The binder covers a surface of helices and connecting loops, drawn mostly from the C-terminal part of the target sequence, where nonpolar side chains lie beside polar and acidic ones. The target is phosphoenolpyruvate–glycerone phosphotransferase from Bacillales, possibly just one domain of it, and the binder is a 64-residue helical minibinder.

Target sequence: MNYVGIVLVSHSSELVSGLKKLLIQVAPQVPIAVAGGTNENEIGTSAEKIKEAIESVYSAKGVAVFVDLGSALMNTELALEWLEGFDNIKIVDAPIVEGAYAGAVASGMGCTLESVLYDASEAKNLVKI

Starting binder: MSRRERRRAERQYREELRRIIERAKREGGQSPAEAVRDAHEERRHDPLWRNFIFRESPRIEAML

In silico complex, binder last:
Amino acid sequence: MNYVGIVLVSHSSELVSGLKKLLIQVAPQVPIAVAGGTNENEIGTSAEKIKEAIESVYSAKGVAVFVDLGSALMNTELALEWLEGFDNIKIVDAPIVEGAYAGAVASGMGCTLESVLYDASEAKNLVKI
Amino acid sequence: MSRRERRRAERQYREELRRIIERAKREGGQSPAEAVRDAHEERRHDPLWRNFIFRESPRIEAML
């Protein structure tokens, strides 16, 4: 069974590596890839890493992409342009931790991309207390 | 919505989900994972349910 893939984009490679470990605990069957830091592994983003991460988790179920900050959107959108022949790749506007968590849980349930995107985008309204 | 109302709803959802998982395990037709997915599909638009699932996901995964 294929699952909606999850891609975690961050200016910090350590941030997304740690986040992936968290998500695996609640979604062990979901394909999750990270794209953190520049090509030199400094603080920043890399469209090349983002493209490769998306490719590594892609299937007919699609991919939900999460970013740490709005400044990562330029390179993420560039990566999507390079993947122009791939359908069903969507960037989610949500806090990366809560959004990717909600998205990974939904994906692990076998939900469609549309359902994963809905759950993830609503994560900004989650209440911890 | 108040914190008290959220906690009350969460207690009710936890009990309901526990019964759903136990019934699926006992009867063997639908898997516990499928039963949880169906409950979520029915309730995903409810913010109280979404908050409950967010908080309970590690426990639910361990039960499956």

All structures and binding effects described here are computed rather than measured. Each step edits the binder and compares the variant with the working design, the best one so far, which at first is the starting binder.

## Step 1: Positions 37 and 45

When arginine 37 to histidine and histidine 45 to arginine are applied, predicted binding weakens sharply. In the working design, Arg37 in helix 2 rests on the target's Met109, and His45 in the following loop packs against and hydrogen-bonds to target Tyr118. The variant cannot be placed reliably on the target, and either edit could be responsible.

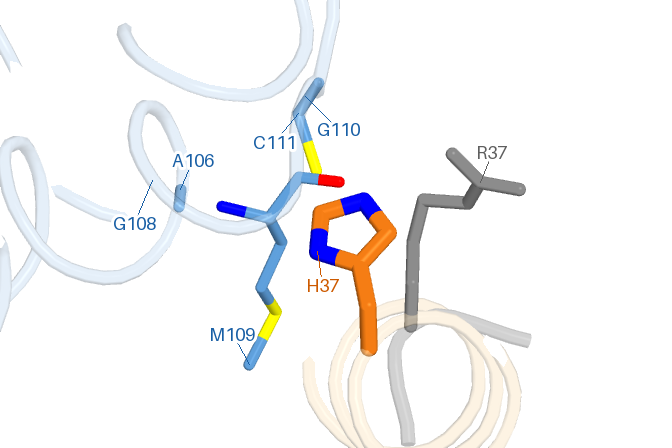
Arginine 37 to histidine, overlaid on the earlier pose near target Met109, with the old side chain gray, the new one orange and target residues blue. Each close-up shows one of several predicted models, with close polar atoms joined by dashes; the text follows the consensus of the predictions, so the two can differ.

## Step 2: Positions 41 and 44

With glutamate 41 to alanine and arginine 44 to tyrosine, the modelled hold is far looser. Glu41 in helix 2 only grazes the target, but Arg44 in the loop lies against target Ser115 and Tyr118 and forms a salt bridge with Asp119. No dependable pose emerges. A rigid ring may fit poorly here, though the two edits cannot be separated.

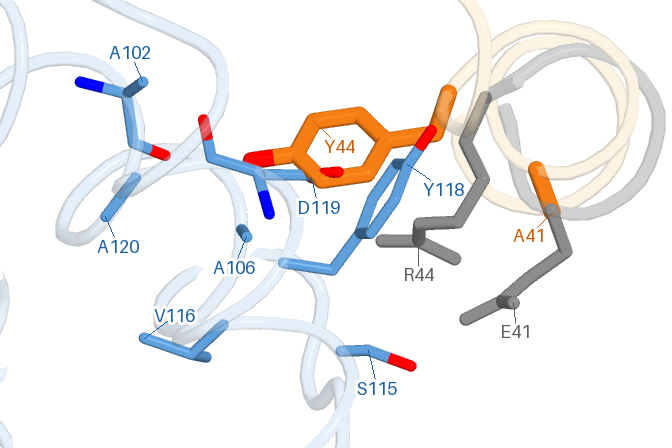
Arginine 44 to tyrosine and glutamate 41 to alanine, overlaid near target Ser115, Tyr118 and Asp119.

## Step 3: Position 44

The binder bearing arginine 44 to valine is expected to stick much worse than the working design. Its placement becomes uncertain. Valine is short, branched and nonpolar, so it plausibly offers nothing to target Asp119.

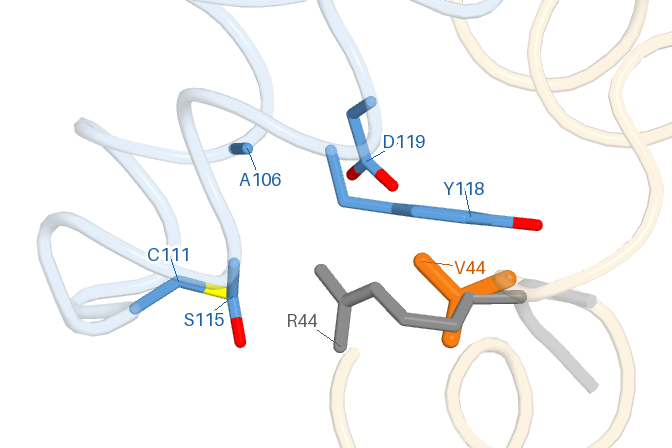
Arginine 44 to valine, overlaid near target Ser115, Tyr118 and Asp119.

## Step 4: Positions 3 and 44

Together, arginine 3 to methionine and arginine 44 to asparagine greatly loosen predicted binding. Arg3 in helix 1 normally leans on target Ile129, and the variant has no trustworthy pose. Asparagine can hydrogen-bond but may be too short for position 44, although the other edit clouds that inference.

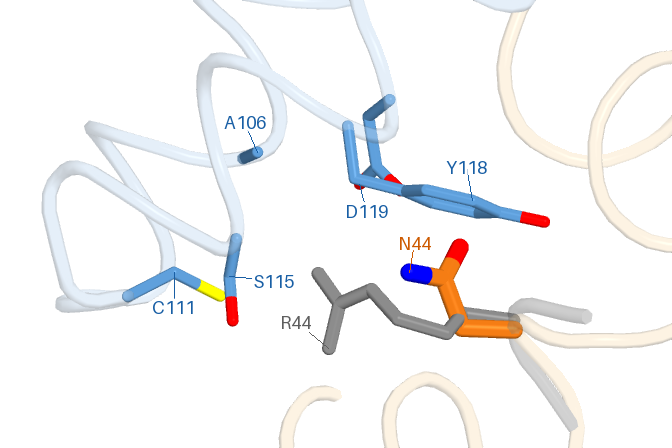
Arginine 44 to asparagine, overlaid near target Ser115, Tyr118 and Asp119.

## Step 5: Positions 45 and 50

For histidine 45 to glutamate with arginine 50 to glycine, computed binding deteriorates severely. The edits remove the ring that meets target Tyr118 and the helix 3 side chain that pairs with target Glu122, and no clear pose remains. Shifting the binder toward negative charge beside an acidic patch is a plausible cause.

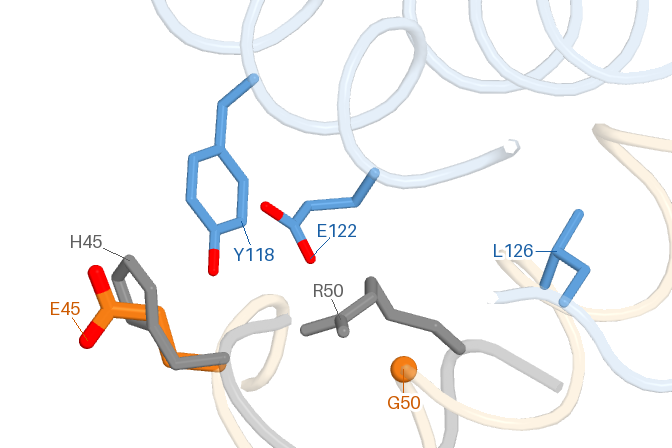
Arginine 50 to glycine and histidine 45 to glutamate, overlaid near target Tyr118 and Glu122.

## Step 6: Position 44

When arginine 44 to histidine is applied, predicted binding weakens, though less drastically than with valine. The pose is again unresolved. Histidine is polar, but its compact ring may not span the distance to target Asp119.

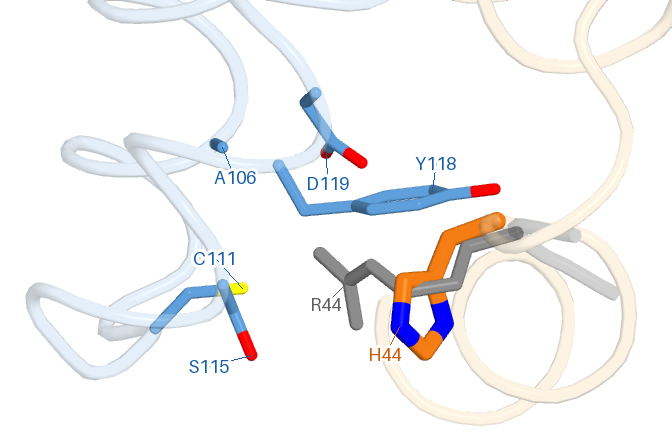
Arginine 44 to histidine, overlaid near target Ser115, Tyr118 and Asp119.

## Step 7: Position 44

The arginine 44 to lysine variant has a far looser modelled hold. Lysine keeps the positive charge, yet the binder finds no reliable position. Charge alone seems insufficient, and arginine's flat, branched hydrogen-bonding tip may matter more.

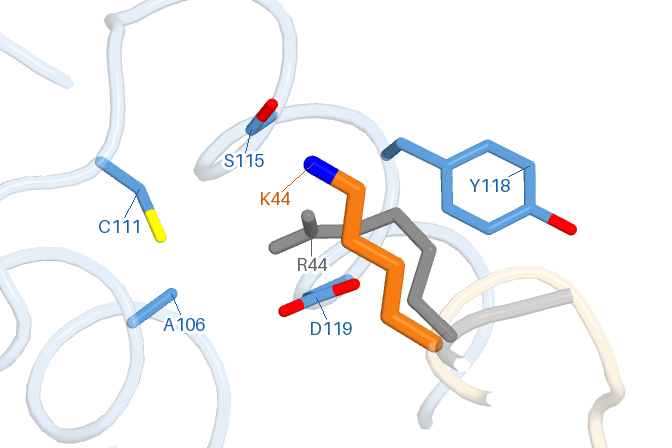
Arginine 44 to lysine, overlaid near target Ser115, Tyr118 and Asp119.

## Step 8: Position 61

The binder bearing glutamate 61 to leucine is predicted to stick better than the working design. Glu61 in helix 3 lies against target Val26 and Pro28, and leucine keeps the Val26 contact, probably suiting these nonpolar surroundings better than a charge does. The binder's Phe54 also moves from target Glu98 and Tyr101 to Ala102 and Val105, while its Glu41 gains a hydrogen bond to Ser115. Leu61 enters the working design.

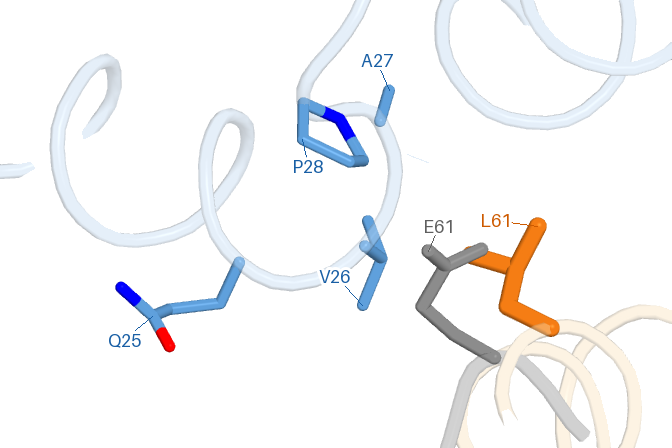
Glutamate 61 to leucine, near target Val26 and Pro28.

## Step 9: Positions 37 and 50

Combined, arginine 37 to histidine and arginine 50 to asparagine markedly loosen computed binding. At this stage Arg37 covers target Met109 and Gly110, and Arg50 forms a salt bridge with target Asp119. The variant has no credible pose. Losing long, positive side chains may be costly, but neither edit is tested alone.

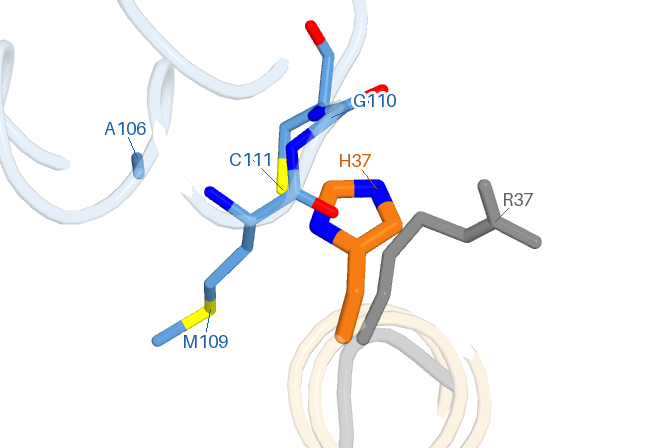
Arginine 37 to histidine, overlaid near target Met109 and Gly110.

## Step 10: Positions 44 and 57

For arginine 44 to glutamine with serine 57 to glycine, predicted binding improves. Arg44 by now only packs against target Ser115 and Tyr118. Gln44 keeps that packing and adds hydrogen bonds to Asp119 and to the side chain and backbone of Ser115, so a neutral amide with enough reach appears to suit the site.

In helix 3, Gly57 gives up serine's hydrogen bond to target Tyr101 and most of its contact with Val105. The binder's Val36 takes over target Met109 from Arg37 and Ile53. Credit belongs to the pair, and both edits are carried forward.

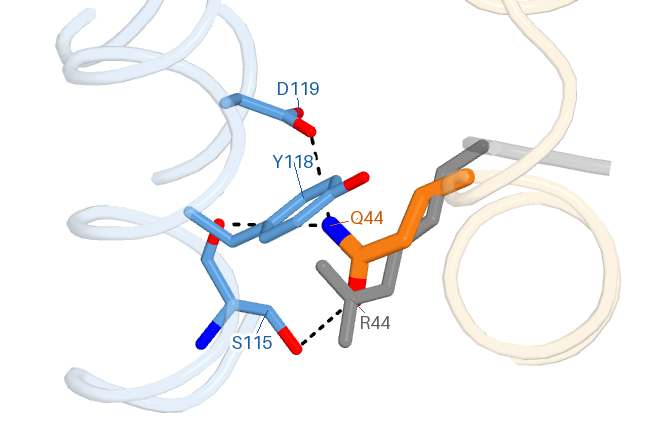
Arginine 44 to glutamine, near target Ser115, Tyr118 and Asp119.

## Step 11: Position 60

When isoleucine 60 to tryptophan is applied, the modelled interaction weakens. Ile60 in helix 3 just brushes target Met109, and the larger ring finds no lasting partner. The binder's Arg37 replaces Val36 on Met109, and its Leu61 leaves target Ala27, suggesting that the bulk disturbs nearby packing.

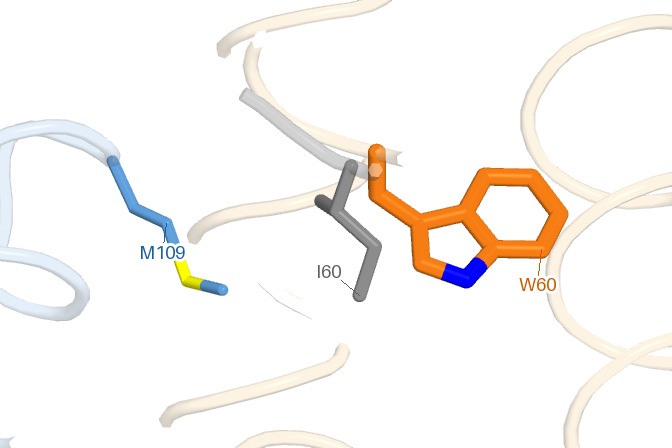
Isoleucine 60 to tryptophan, near target Met109.

## Step 12: Position 58

The proline 58 to asparagine variant's predicted hold is neither clearly firmer nor looser. Both residues sit against target Val26 from helix 3. Asn58 adds a hydrogen bond from its backbone to target Tyr101, and the binder's Phe54 reaches Lys128, but extra contacts need not bring a net gain. Proline stays.

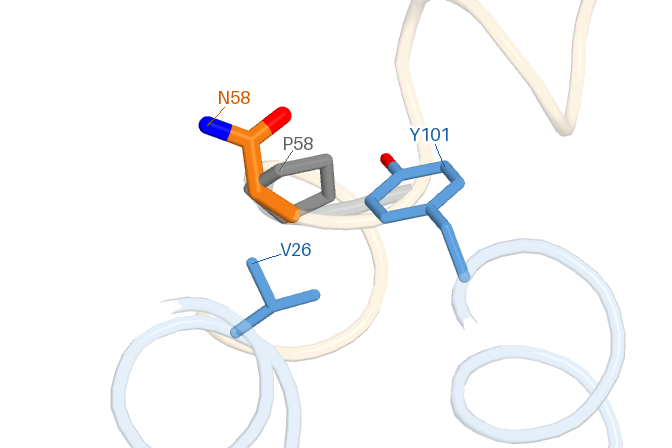
Proline 58 to asparagine, near target Val26 and Tyr101.

## Step 13: Position 51

The binder bearing asparagine 51 to phenylalanine is expected to stick worse. Asn51 in helix 3 packs against target Val127 and hydrogen-bonds to its backbone, whereas phenylalanine hardly reaches it. An exposed backbone probably favors a polar partner.

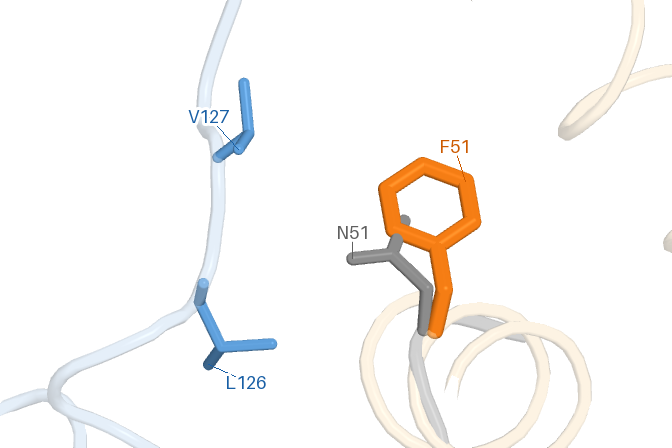
Asparagine 51 to phenylalanine, near target Leu126 and Val127.

## Step 14: Positions 33 and 51

Together, alanine 33 to valine and asparagine 51 to glutamine tighten predicted binding. In helix 2, Val33 trades a glancing contact with target Met109 for packing on Met1. Gln51 retains the hydrogen bond to the target's Val127 backbone, and its longer side chain rests on Leu126.

The binder's His40 and Glu41 gain contacts with target Cys111 and Thr112 respectively, while its Arg6 loses a hydrogen bond to Ile129. Either edit may supply the benefit, and both join the working design.

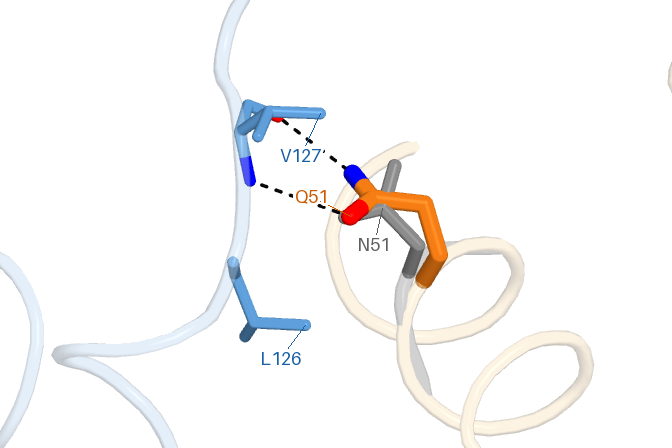
Asparagine 51 to glutamine, near target Leu126 and Val127.

## Step 15: Positions 36 and 57

For valine 36 to alanine with glycine 57 to valine, computed binding deteriorates sharply. Ala36 in helix 2 nearly loses target Met109, while Val57 gains packing on target Val26, Tyr101 and Val105. The binder's contacts with Met1 and Cys111 also disappear. The added bulk may displace the binder, or shrinking position 36 may remove its support.

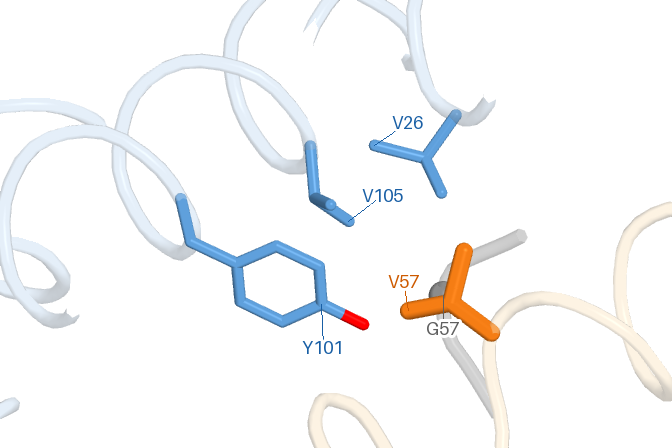
Glycine 57 to valine, near target Val26, Tyr101 and Val105.

## Step 16: Positions 61 and 64

When leucine 61 to tyrosine and leucine 64 to asparagine are applied, predicted binding weakens greatly. Leu61 nestles among target Val26, Ala27, Val105, Gly108 and Met109. Tyrosine hydrogen-bonds to the Val105 backbone and stays on Gly108 and Met109, but abandons Val26 and Ala27, perhaps because it is too large. At the binder's tail, Asn64 loses leucine's faint contact with Gly108 and Met109, which may also contribute.

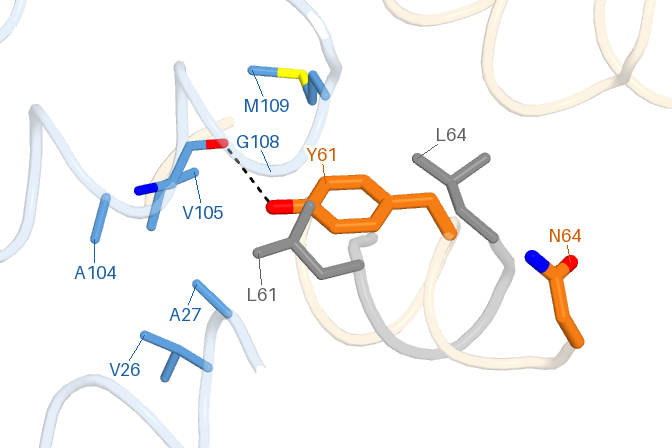
Leucine 61 to tyrosine and leucine 64 to asparagine, near target Val26, Val105 and Met109.

## Step 17: Position 58

The proline 58 to leucine variant has a looser modelled hold. Proline now touches both target Val26 and Tyr101, but leucine keeps only Val26, and the binder's Gln51 slips off target Leu126. Since asparagine is tolerated, keeping contact with Tyr101 may matter more than proline's ring.

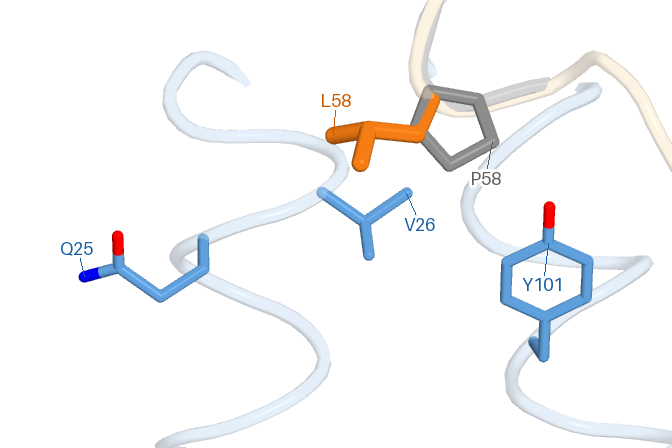
Proline 58 to leucine, near target Val26 and Tyr101.

## Step 18: Positions 37 and 54

The binder bearing arginine 37 to tryptophan and phenylalanine 54 to isoleucine is predicted to stick far worse. Arg37 lies along target Gly110 and Cys111, while Phe54 in helix 3 spans target Tyr101, Leu126 and Lys128. No convincing pose survives. Tryptophan may crowd the target's loop, or isoleucine may fail to cover what the aromatic ring does.

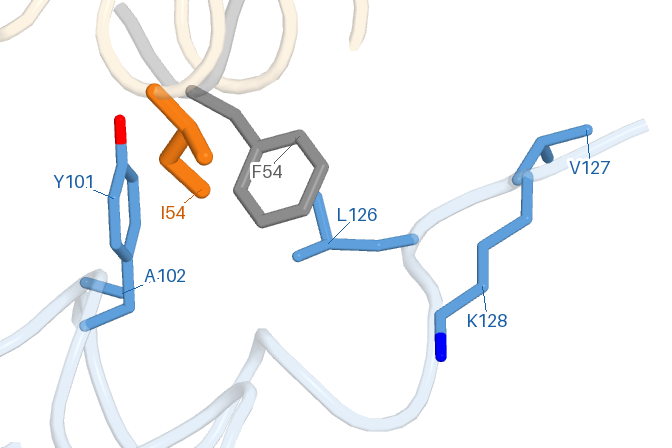
Phenylalanine 54 to isoleucine, near target Tyr101, Leu126 and Lys128.

## Step 19: Positions 50 and 61

Combined, arginine 50 to glutamine and leucine 61 to glutamate greatly loosen computed binding. Arg50 now hydrogen-bonds to target Tyr118 and forms a salt bridge with Glu122. The variant gives up that positive charge, returns an acid to Leu61's nonpolar site, and has no dependable pose. Step 8 suggests that the second edit accounts for some of the loss.

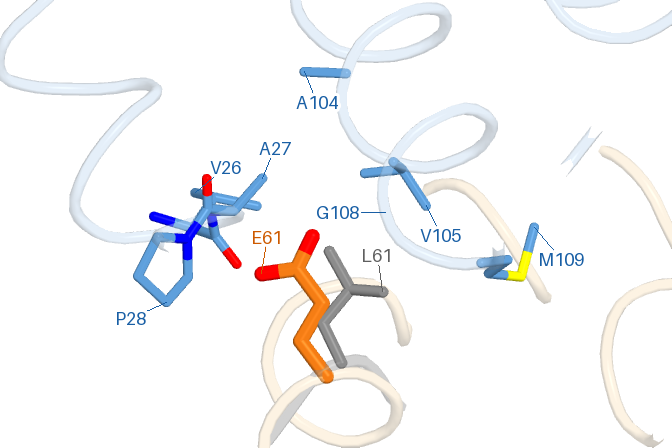
Leucine 61 to glutamate, overlaid near target Val26, Val105 and Met109.

## What the target wants

The best design overall comes from step 14 and carries Val33, Gln44, Gln51, Gly57 and Leu61. It is predicted to bind far better than the starting binder, with a confidently modelled interface.

Final binder: MSRRERRRAERQYREELRRIIERAKREGGQSPVEAVRDAHEERQHDPLWRQFIFREGPRILAML

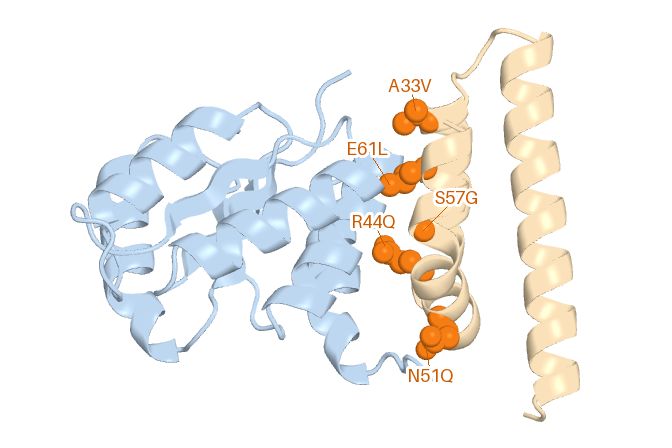
The final complex, with the target pale blue, the binder pale orange and side chains that differ from the start as orange spheres.

On the nonpolar patch around target Val26, Tyr101, Val105 and Met109, the predictions favor closely fitted side chains. Leucine at binder position 61 has direct support from a single edit. Val36, Ile53, Phe54 and Pro58 supply further packing, with Val33 reaching target Met1 and a small residue at 57. Asparagine is also tolerated at 58.

On the polar side, the predictions favor well-placed hydrogen bonds. The binder's Gln44 meets target Ser115 and Asp119, supported by His40 on Asp119, Glu41 on Thr112 and Ser115, and His45 on Tyr118. Arg37 covers the target's Gly110–Cys111 loop, Arg50 pairs with Glu122, and an amide at 51 serves the Val127 backbone. Several of these preferences rest on paired edits or on contacts alone.

The predictions argue against valine, histidine or lysine at 44, phenylalanine at 51, leucine at 58, tryptophan at 60 and glutamate at 61. Every variant that replaces Arg37 or Arg50 also fares poorly, though always alongside another edit.